# Designing a minibinder against Legionella UPF0102 protein LFA_3775

Target, UPF0102 protein LFA_3775: MITQQTGRVAEKKALAYLQEQGLKLVTCNYSCRLGEIDLIMRDREYLVFIEVRSRTNANYGGGLASITYSKKQKIIKATSHYLLKNRVQDKFPLRFDVISLDGASSSIVWLKDAFGMDY

Starting binder: MSEEELEKRLRDRPRRYYAEFYFERFMYLYEDLLEAKKDASPEEREEIEEDLPRAEEYFDRYEKNQ

Folding the sequences together gives this model.
């Protein structure tokens, strides 16, 4: 068990939601020394790297703000490592999404294309 | 720009963009892995040593295609 139980529950909910939206799971909880990625999925031609965030209503305002620079860098580095290790560079357009879950209300916010590596 | 045009640009961008984009990304990854190796455990160092040649392989391929 690598993550806290509440984080794992949020990731399972996000995965189920995204699968209902038609995305296919590639892997979850990809980790290397440089960072981690909660979910890696396919959405049509895209290879999608997904950050799952949990929030409470009291702290909701911060959940929809941009991901910090430090967190983005860790995700980008882990993505680069995944692509290199699996030899899938040059195979897919990439997309970075964020799923925000409100643990109390079960609401889900899916922000597609929340950030890019070079935009 | 139309939705169709934007979607096309996103699809078409990765092909041309990937060659140069991945060269830069893997250069940064390579440097990061070298830095991480300095304080890695023996097991972690061995994993990094497997990853470095994969990046070098990409660099070689990229240079041959220039």
């Amino acid at each position: 068990m690598i993550t806290q139980q509440t984080g794992r529950v949020a990731e399972k909910k996000a995965l189920a939601y995204l699968q209902e939206q038609g995305l296919k799971l590639v892997t979850c909880n990809y980790s290397c020394r440089l960072g981690e990625i909660d979910l890696i999925m396919r959405d049509r031609e895209y290879l999608v790297f997904i950050e799952v965030r949990s929030r409470t209503n009291a702290n909701y305002g911060g959940g929809l703000a941009s991901i910090t620079y430090s967190k983005k860098q860790k995700i980008i580095k882990a993505t680069s490592h995944y692509l290199l290790k699996n030899r899938v560079q040059d195979k897919f357009p990439l997309r970075f999404d964020v799923i925000s879950l409100d643990g109390a209300s079960s609401s889900i916010v899916w922000l597609k294309d929340a950030f890019g590596m070079d935009y | 720009m139309s939705e169709e045009e934007l979607e096309k640009r996103l699809r078409d961008r990765p092909r041309r963009y990937y060659a140069e984009f991945y060269f830069e990304r893997f250069m940064y990854l390579y440097e990061d892995l070298l830095e991480a190796k300095k304080d890695a455990s023996p097991e972690e160092r061995e994993e990094i040593e497997e990853d470095l040649p994969r990046a070098e392989e990409y660099f070689d391929r990229y240079e041959k295609n220039q």

All structures and binding effects described here are computed, not measured.

## Candidate 1

Problem: Arg25, in binder helix 2, rests against target Met117. What does Arg25Leu do?

Solution: Predicted affinity is lower, and the change is dropped. No reliable binding pose emerges, so there are no new contacts to explain the result.

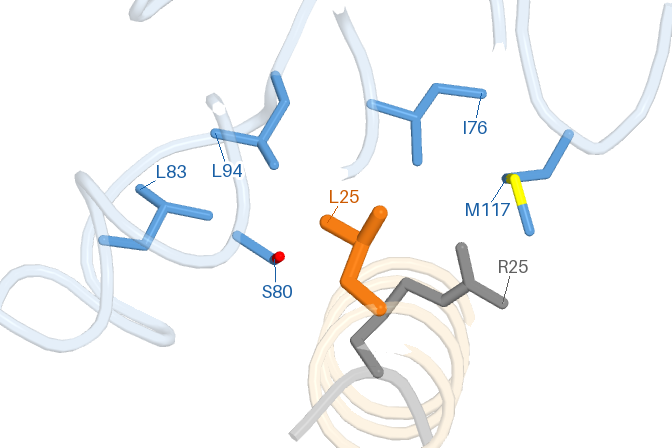
Binder change Arg25Leu, with the old side chain in gray, the new one in orange, and target Ile76, Ser80, Leu83, Leu94 and Met117 in blue. In every panel, a dashed line is a polar contact in that particular model; only those that persist from model to model count as bonds in the text.

## Candidate 2

Problem: Binder loop residue Tyr18 grazes target Asp90. Arg54, in binder helix 3, touches target Leu84, hydrogen-bonds to the Lys85 backbone and lies near the like-charged Arg87. How do Tyr18Ala and Arg54Glu fare together?

Solution: The pair is strongly disfavored by the calculation and is discarded. The binder cannot be placed with confidence, although glutamate might seem suited to this positive patch. This candidate alone cannot separate the two changes.

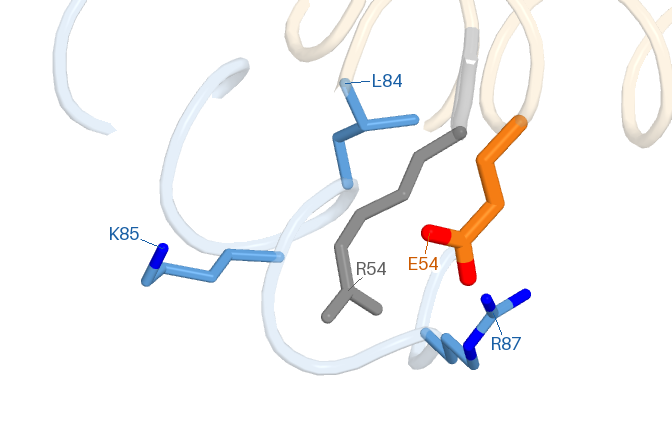
Arg54Glu laid onto the earlier pose, beside target Leu84, Lys85 and Arg87.

## Candidate 3

Problem: What happens with Tyr18Ala alone, which removes the binder ring that grazes target Asp90?

Solution: Predicted affinity increases, and Tyr18Ala is carried forward. Ala18 makes no lasting contact, but the binder shifts. Its Arg15 gains a backbone-to-backbone hydrogen bond with target Leu94 and a salt bridge with Asp113, while its Arg16 meets target Pro93. Removing the ring probably lets helix 1 settle against the target. The result also implicates Arg54Glu in the previous loss.

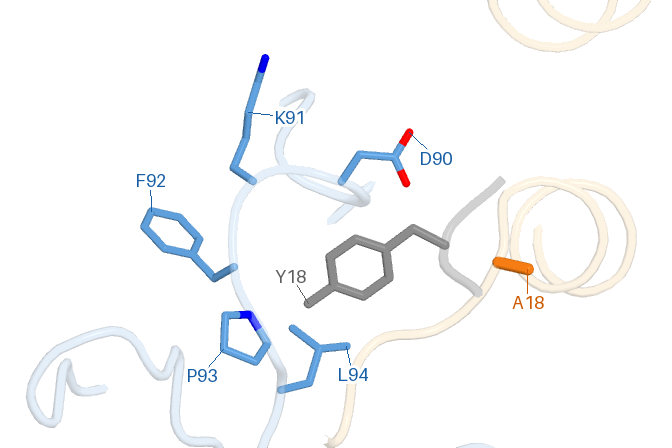
Tyr18Ala with target Asp90, Lys91, Phe92, Pro93 and Leu94.

## Candidate 4

Problem: In binder helix 2, Phe26 lies against target Ser80, Leu83, Leu84 and Gln89. Binder Asp32 touches target Leu34 and forms a salt bridge with Lys77. What follows from Phe26Thr with Asp32Gln?

Solution: The modelled interaction gets much weaker, and neither change is kept. Thr26 only brushes target Leu84 and Gln89, while Gln32 retains Leu34 but loses the salt bridge. Lost aromatic packing and lost charge pairing may both contribute.

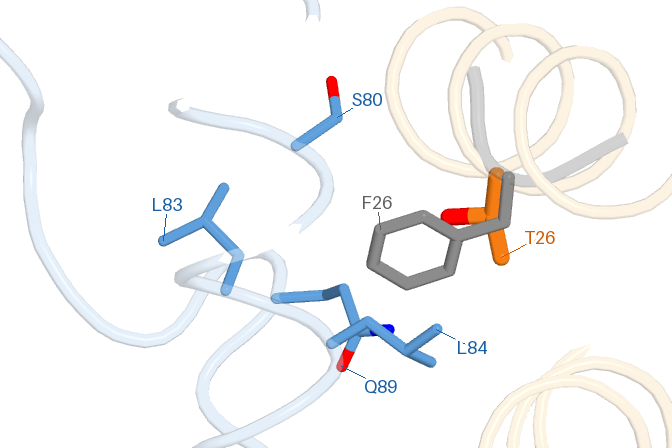
Phe26Thr with target Ser80, Leu83, Leu84 and Gln89.

## Candidate 5

Problem: Binder Arg25 contacts target Met117, and Ala55, in binder helix 3, contacts target Leu84. What is the effect of Arg25Leu plus Ala55Leu?

Solution: This candidate underperforms the best design so far by a wide margin in silico. Leu25 reaches target Ile76 as well as Met117, and Leu55 stays on Leu84. However, the pose moves, and binder Arg15 and Arg16 lose their recently gained contacts. Others form but apparently do not compensate.

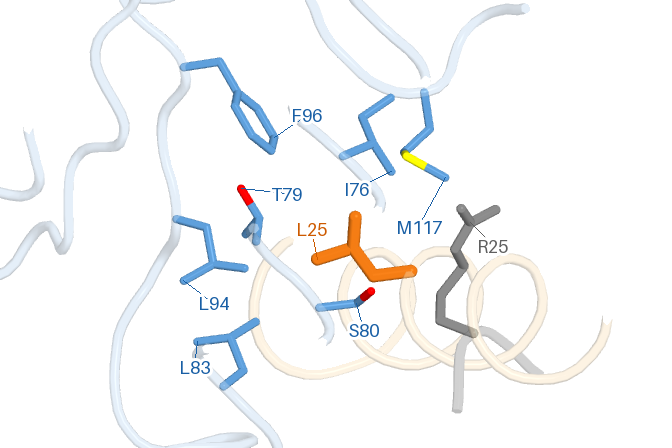
Arg25Leu among target residues including Ile76, Ser80, Leu83, Leu94 and Met117.

## Candidate 6

Problem: In binder helix 2, Tyr28 has no stable target contact, and Ala36 touches target Arg33. How does Tyr28Asp with Ala36Leu compare?

Solution: The calculation favors it, and both changes are kept. Asp28 stays out of contact, whereas Leu36 covers target Arg33 and Leu34. Binder Glu44 also gains packing against Arg33. The larger nonpolar side chain plausibly fits this target loop better, though neither change is tested alone.

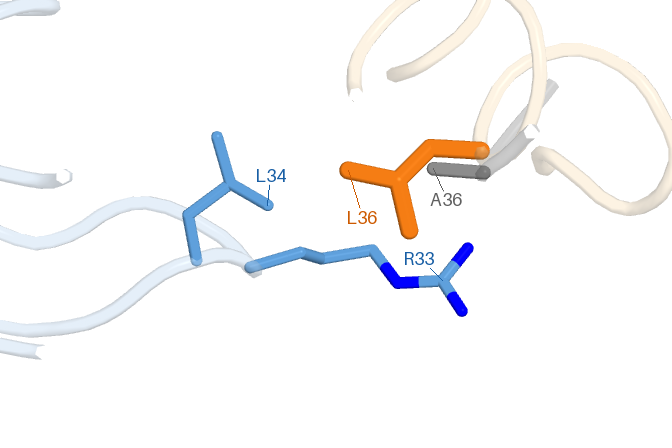
Ala36Leu with target Arg33 and Leu34.

## Candidate 7

Problem: In the updated binder, Arg25 still touches target Met117, and Ala55 target Leu84. What do Arg25Leu and Ala55Leu do in this setting?

Solution: Predicted affinity decreases, so the pair is set aside. Leu25 contacts target Ser80 and Met117, and Leu55 contacts Leu84. The pose shifts, separating binder Arg15 from target Leu94 and Asp113. Every candidate containing Arg25Leu has lost ground, suggesting that the long, flexible arginine fits better than branched leucine.

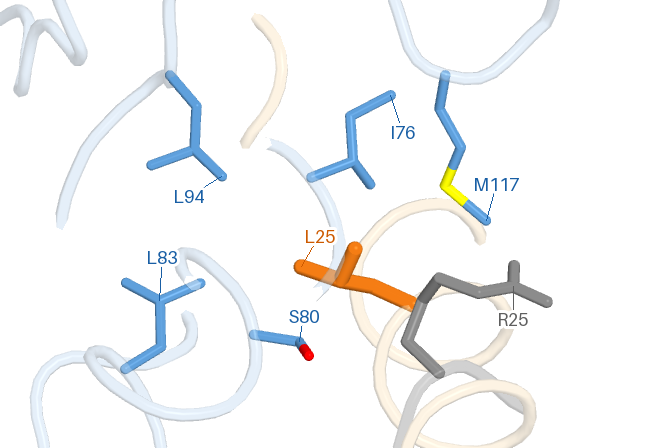
Arg25Leu with target Ile76, Ser80, Leu83, Leu94 and Met117.

## Candidate 8

Problem: Binder loop residue Tyr17 touches target Leu94 and Met117 and hydrogen-bonds to the Met117 backbone. Binder Arg54 lies against target Leu84 and the positive Lys85 and Arg87. What comes of Tyr17Arg with Arg54Tyr?

Solution: Predicted affinity is about the same, and the best design so far stands. Arg17 has no steady partner, while Tyr54 preserves the packing without the charge repulsion. In a shifted pose, binder helix 1 loses contacts, but binder Glu47 gains a salt bridge to target Arg33. Gains and losses may cancel.

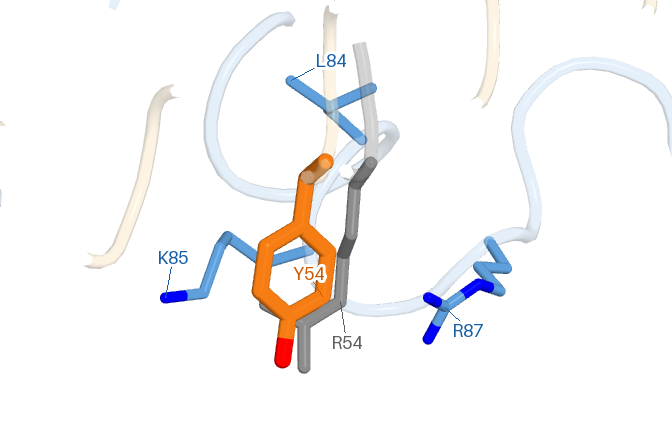
Arg54Tyr with target Leu84, Lys85 and Arg87.

## Candidate 9

Problem: Asp12, in binder helix 1, makes only glancing contact with target Tyr46. What does Asp12Met do?

Solution: Predicted affinity is far lower, and Asp12 stays. Met12 makes no stable contact, and binder Arg54 loses its packing against target Lys85. These small differences do not explain so large an effect.

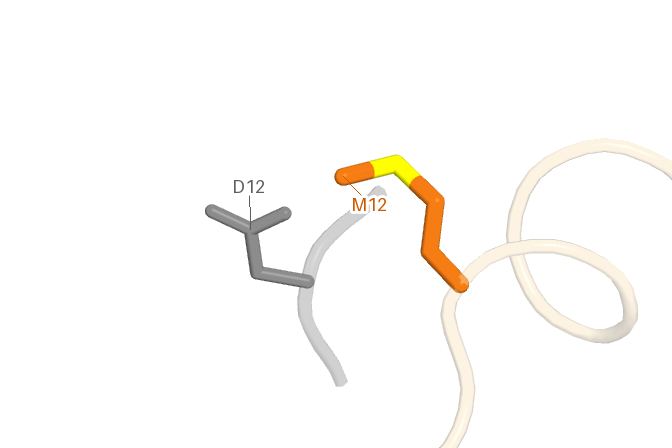
Asp12Met, with the old binder laid onto the new pose and no target residue near enough to draw.

## Candidate 10

Problem: Glu7, in binder helix 1, has no persistent target contact in the best design so far. How does Glu7Val fare?

Solution: It is heavily disfavored by the calculation and is dropped. Val7 has no partner either, but binder Pro14 loses target Pro93, and binder Arg15 loses target Leu94 and Asp113. Valine is a poorer helix former than glutamate, so it may unsettle this part of the interface indirectly.

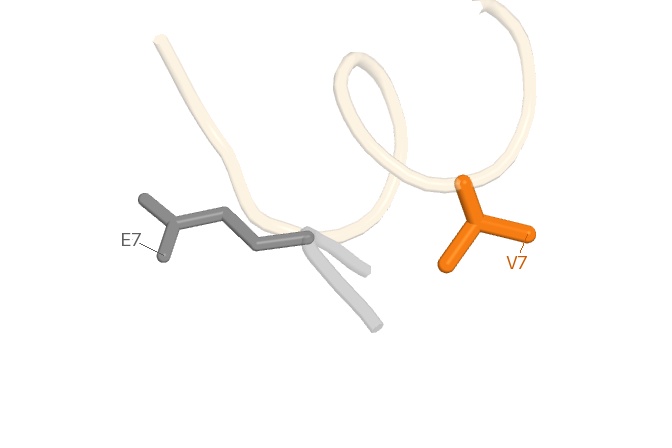
Glu7Val, with the old binder laid onto the new pose and no target residue within drawing range.

## Candidate 11

Problem: Arg11, in binder helix 1, lightly touches target Asp113, and binder Ala55 sits against target Leu84. What results from Arg11Phe with Ala55Gly?

Solution: The modelled interaction weakens sharply, and both changes are discarded. No dependable pose is found. Glycine removes the contacting methyl group and may loosen helix 3, but its effect cannot be separated from that of Arg11Phe.

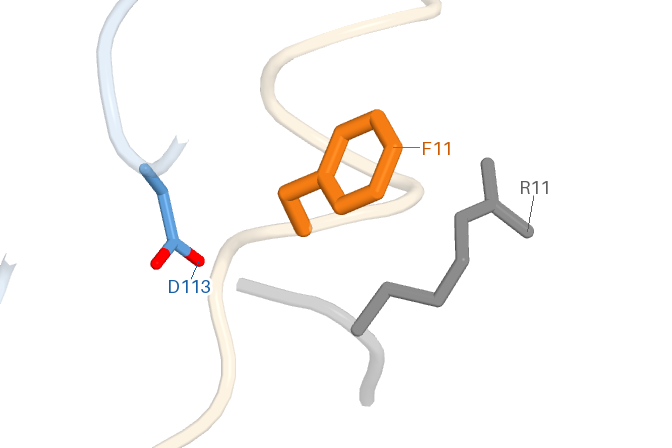
Arg11Phe laid onto the earlier pose, near target Asp113.

## Candidate 12

Problem: Phe21, in binder helix 2, leans on target Met117 and Asp118. What is the effect of Phe21Leu?

Solution: Predicted affinity is essentially unchanged, and Phe21 is retained. Leu21 touches the same target residues, suggesting that a sizeable nonpolar side chain suffices here, with or without a ring.

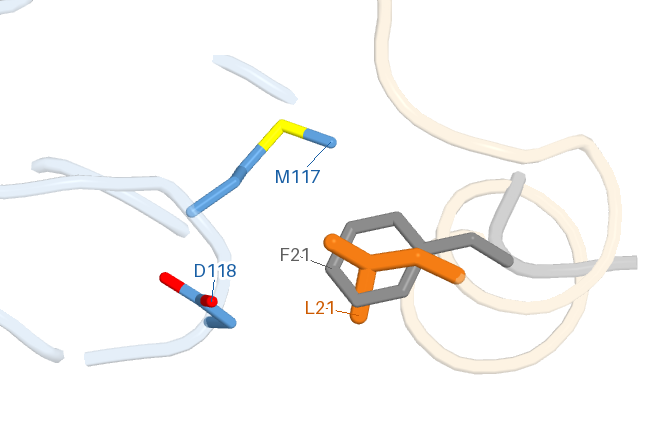
Phe21Leu with target Met117 and Asp118.

## Candidate 13

Problem: Pro14, in binder helix 1, contacts target Tyr46 and Pro93, while binder Phe21 contacts target Met117 and Asp118. How do Pro14Ile and Phe21Ser perform together?

Solution: They greatly underperform in silico and are not kept. Ile14 has no steady contact, and Ser21 trades packing for a hydrogen bond to the target Asp118 backbone. The binder moves, and its Arg15 and Arg16 lose contacts. Lost packing at either changed position could be responsible.

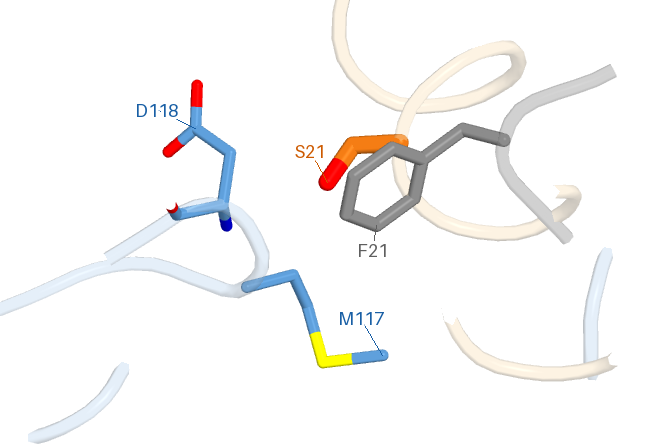
Phe21Ser with target Met117 and Asp118.

## Candidate 14

Problem: Leu29, in binder helix 2, nestles against Ser80, His81 and Leu84 on a target helix. What does Leu29Gln do?

Solution: Predicted affinity decreases steeply, so Leu29 stays. The variant has no trustworthy pose. A likely reason is that burying a polar amide costs hydrogen bonds to water, a price leucine does not pay.

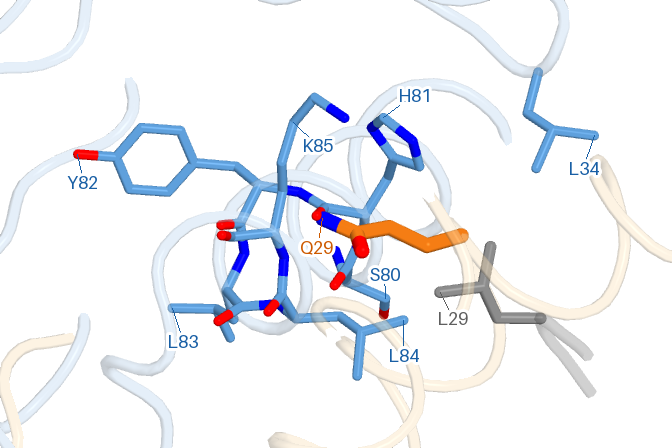
Leu29Gln laid onto the earlier pose, with target residues including Ser80, His81 and Leu84.

## Candidate 15

Problem: Arg15, in binder helix 1, shares a backbone hydrogen bond with target Leu94 and a salt bridge with Asp113. Binder Tyr17 contacts target Leu94 and Met117. What happens with Arg15Tyr and Tyr17Met?

Solution: The modelled interaction gets weaker, and the pair is dropped. Neither new residue holds a target contact, and binder Pro14 and Arg16 both leave target Pro93. This stretch seems to disengage, though either change could be the cause.

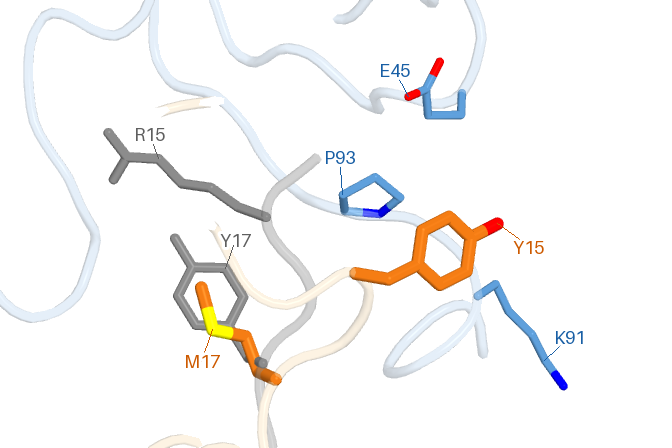
Arg15Tyr and Tyr17Met, with the old binder laid onto the new pose, near target Glu45, Lys91 and Pro93.

## Candidate 16

Problem: Binder Tyr17 touches target Leu94 and Met117, hydrogen-bonding to the latter's backbone. Asp51, in binder helix 3, hydrogen-bonds to target His81 and pairs with Lys85. What do Tyr17Phe and Asp51Glu do?

Solution: The calculation strongly disfavors them, and neither is kept. The pose is too uncertain to interpret. Losing a hydroxyl or lengthening an acidic side chain could disrupt precise polar contacts. Other Tyr17 replacements cost less, which hints at Asp51Glu without isolating it.

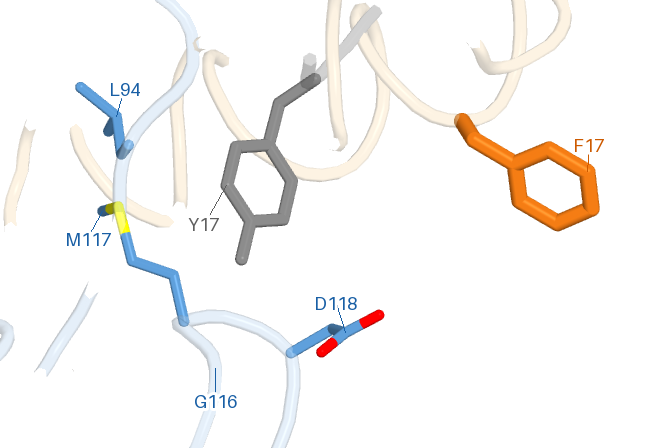
Tyr17Phe laid onto the earlier pose, with target Leu94, Gly116, Met117 and Asp118.

## Candidate 17

Problem: Binder Arg15 engages target Leu94 and Asp113, and binder Tyr17 engages target Leu94 and Met117. How does Arg15Ala with Tyr17Lys compare?

Solution: Predicted affinity is lower than for the best design so far, which stands. Ala15 has no lasting contact, and Lys17 only skims target Asp118. Binder Leu6 and Arg13 pick up target Asp113, but this apparently does not offset the losses, which include packing against target Pro93.

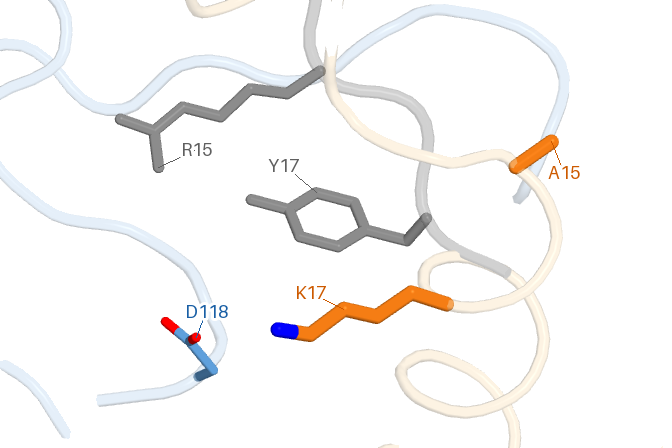
Tyr17Lys and Arg15Ala, with the old binder laid onto the new pose, near target Asp118.

## Candidate 18

Problem: Binder Pro14 rests on target Tyr46 and Pro93, and binder Arg15 bonds to target Leu94 and Asp113. What follows from Pro14Asn with Arg15Lys?

Solution: The modelled interaction gets stronger, and both changes are carried forward. Lys15 has no steady partner, but Asn14 touches target Pro93 and hydrogen-bonds to the Leu94 backbone. Binder Glu7 gains a hydrogen bond to target Tyr46, despite nearing the like-charged Glu45, and binder Arg9 gains one to the target Asp113 backbone. Unlike proline, asparagine can donate hydrogen bonds, which may help reseat helix 1, but the credit belongs to the pair.

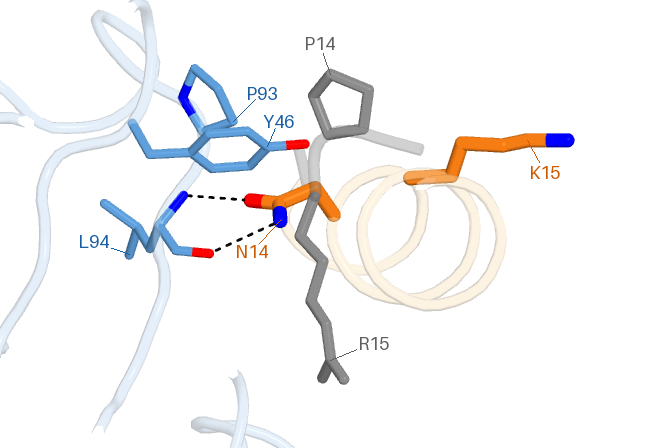
Pro14Asn and Arg15Lys, with the old binder laid onto the new pose, beside target Tyr46, Pro93 and Leu94.

## Candidate 19

Problem: Glu44, in binder helix 3, lies against target Arg33 and forms a salt bridge with it. What does Glu44Ala do?

Solution: Predicted affinity is much lower, and Glu44 stays. Ala44 still touches target Arg33 but cannot pair with its charge. The pose shifts, and distant binder residues Leu6 and Glu7 lose contacts, suggesting that the salt bridge helps orient the whole binder.

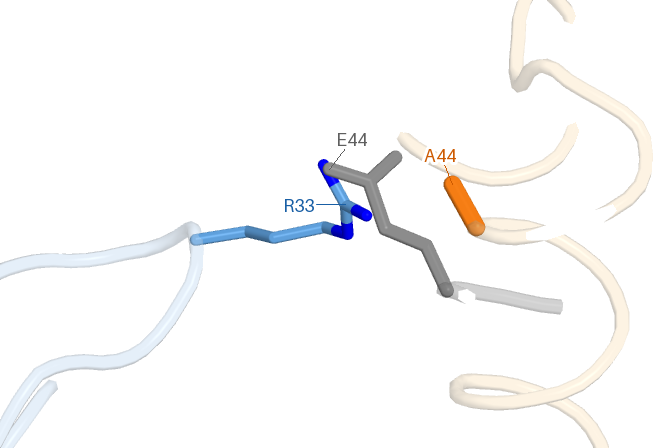
Glu44Ala with target Arg33.

## What the target wants from a binder

The best design overall is candidate 18, which carries Pro14Asn, Arg15Lys, Tyr18Ala, Tyr28Asp and Ala36Leu. Its predicted affinity is far higher than that of the starting binder, and its interface is modelled with confidence.

Final binder: MSEEELEKRLRDRNKRYAAEFYFERFMDLYEDLLELKKDASPEEREEIEEDLPRAEEYFDRYEKNQ

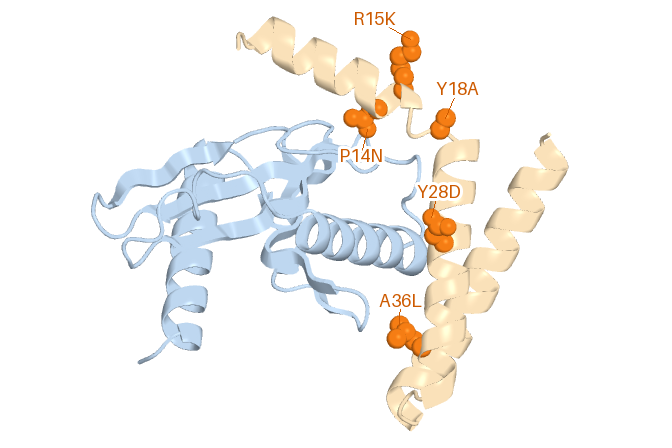
The final complex, with the target in pale blue, the binder in pale orange and side chains that differ from the start as orange spheres.

The predictions favor a nonpolar center, with binder Tyr22, Phe26, Leu29 and the small Ala55 covering the target helix around Leu83 and Leu84. Near target Met117, they favor tyrosine at binder position 17, arginine over leucine at 25, and either phenylalanine or leucine at 21.

Around this center, the favored design pairs binder acids with target bases: Asp32 with Lys77, Glu44 with Arg33, Asp51 with Lys85 and Glu57 with Arg87. Of these, only Glu44 is tested alone. Binder Leu36 adds packing against target Arg33 and Leu34, while position 54 appears to suit a large side chain such as arginine or tyrosine.

Alanine at binder position 18 seems to let helix 1 engage. There, binder Asn14 bonds to the target Leu94 backbone, and binder Arg9, Arg13 and Arg16 meet the acidic patch of target Asp113 and Asp118.

The calculations disfavor glutamine at binder position 29, removal of the Glu44 charge and, in combination with other changes, small polar residues at 21 or 26, glutamate at 54, and leucine or glycine at 55. They also disfavor the nonpolar replacements tried at binder Glu7 and Asp12, so a residue with little target contact is not necessarily free to change.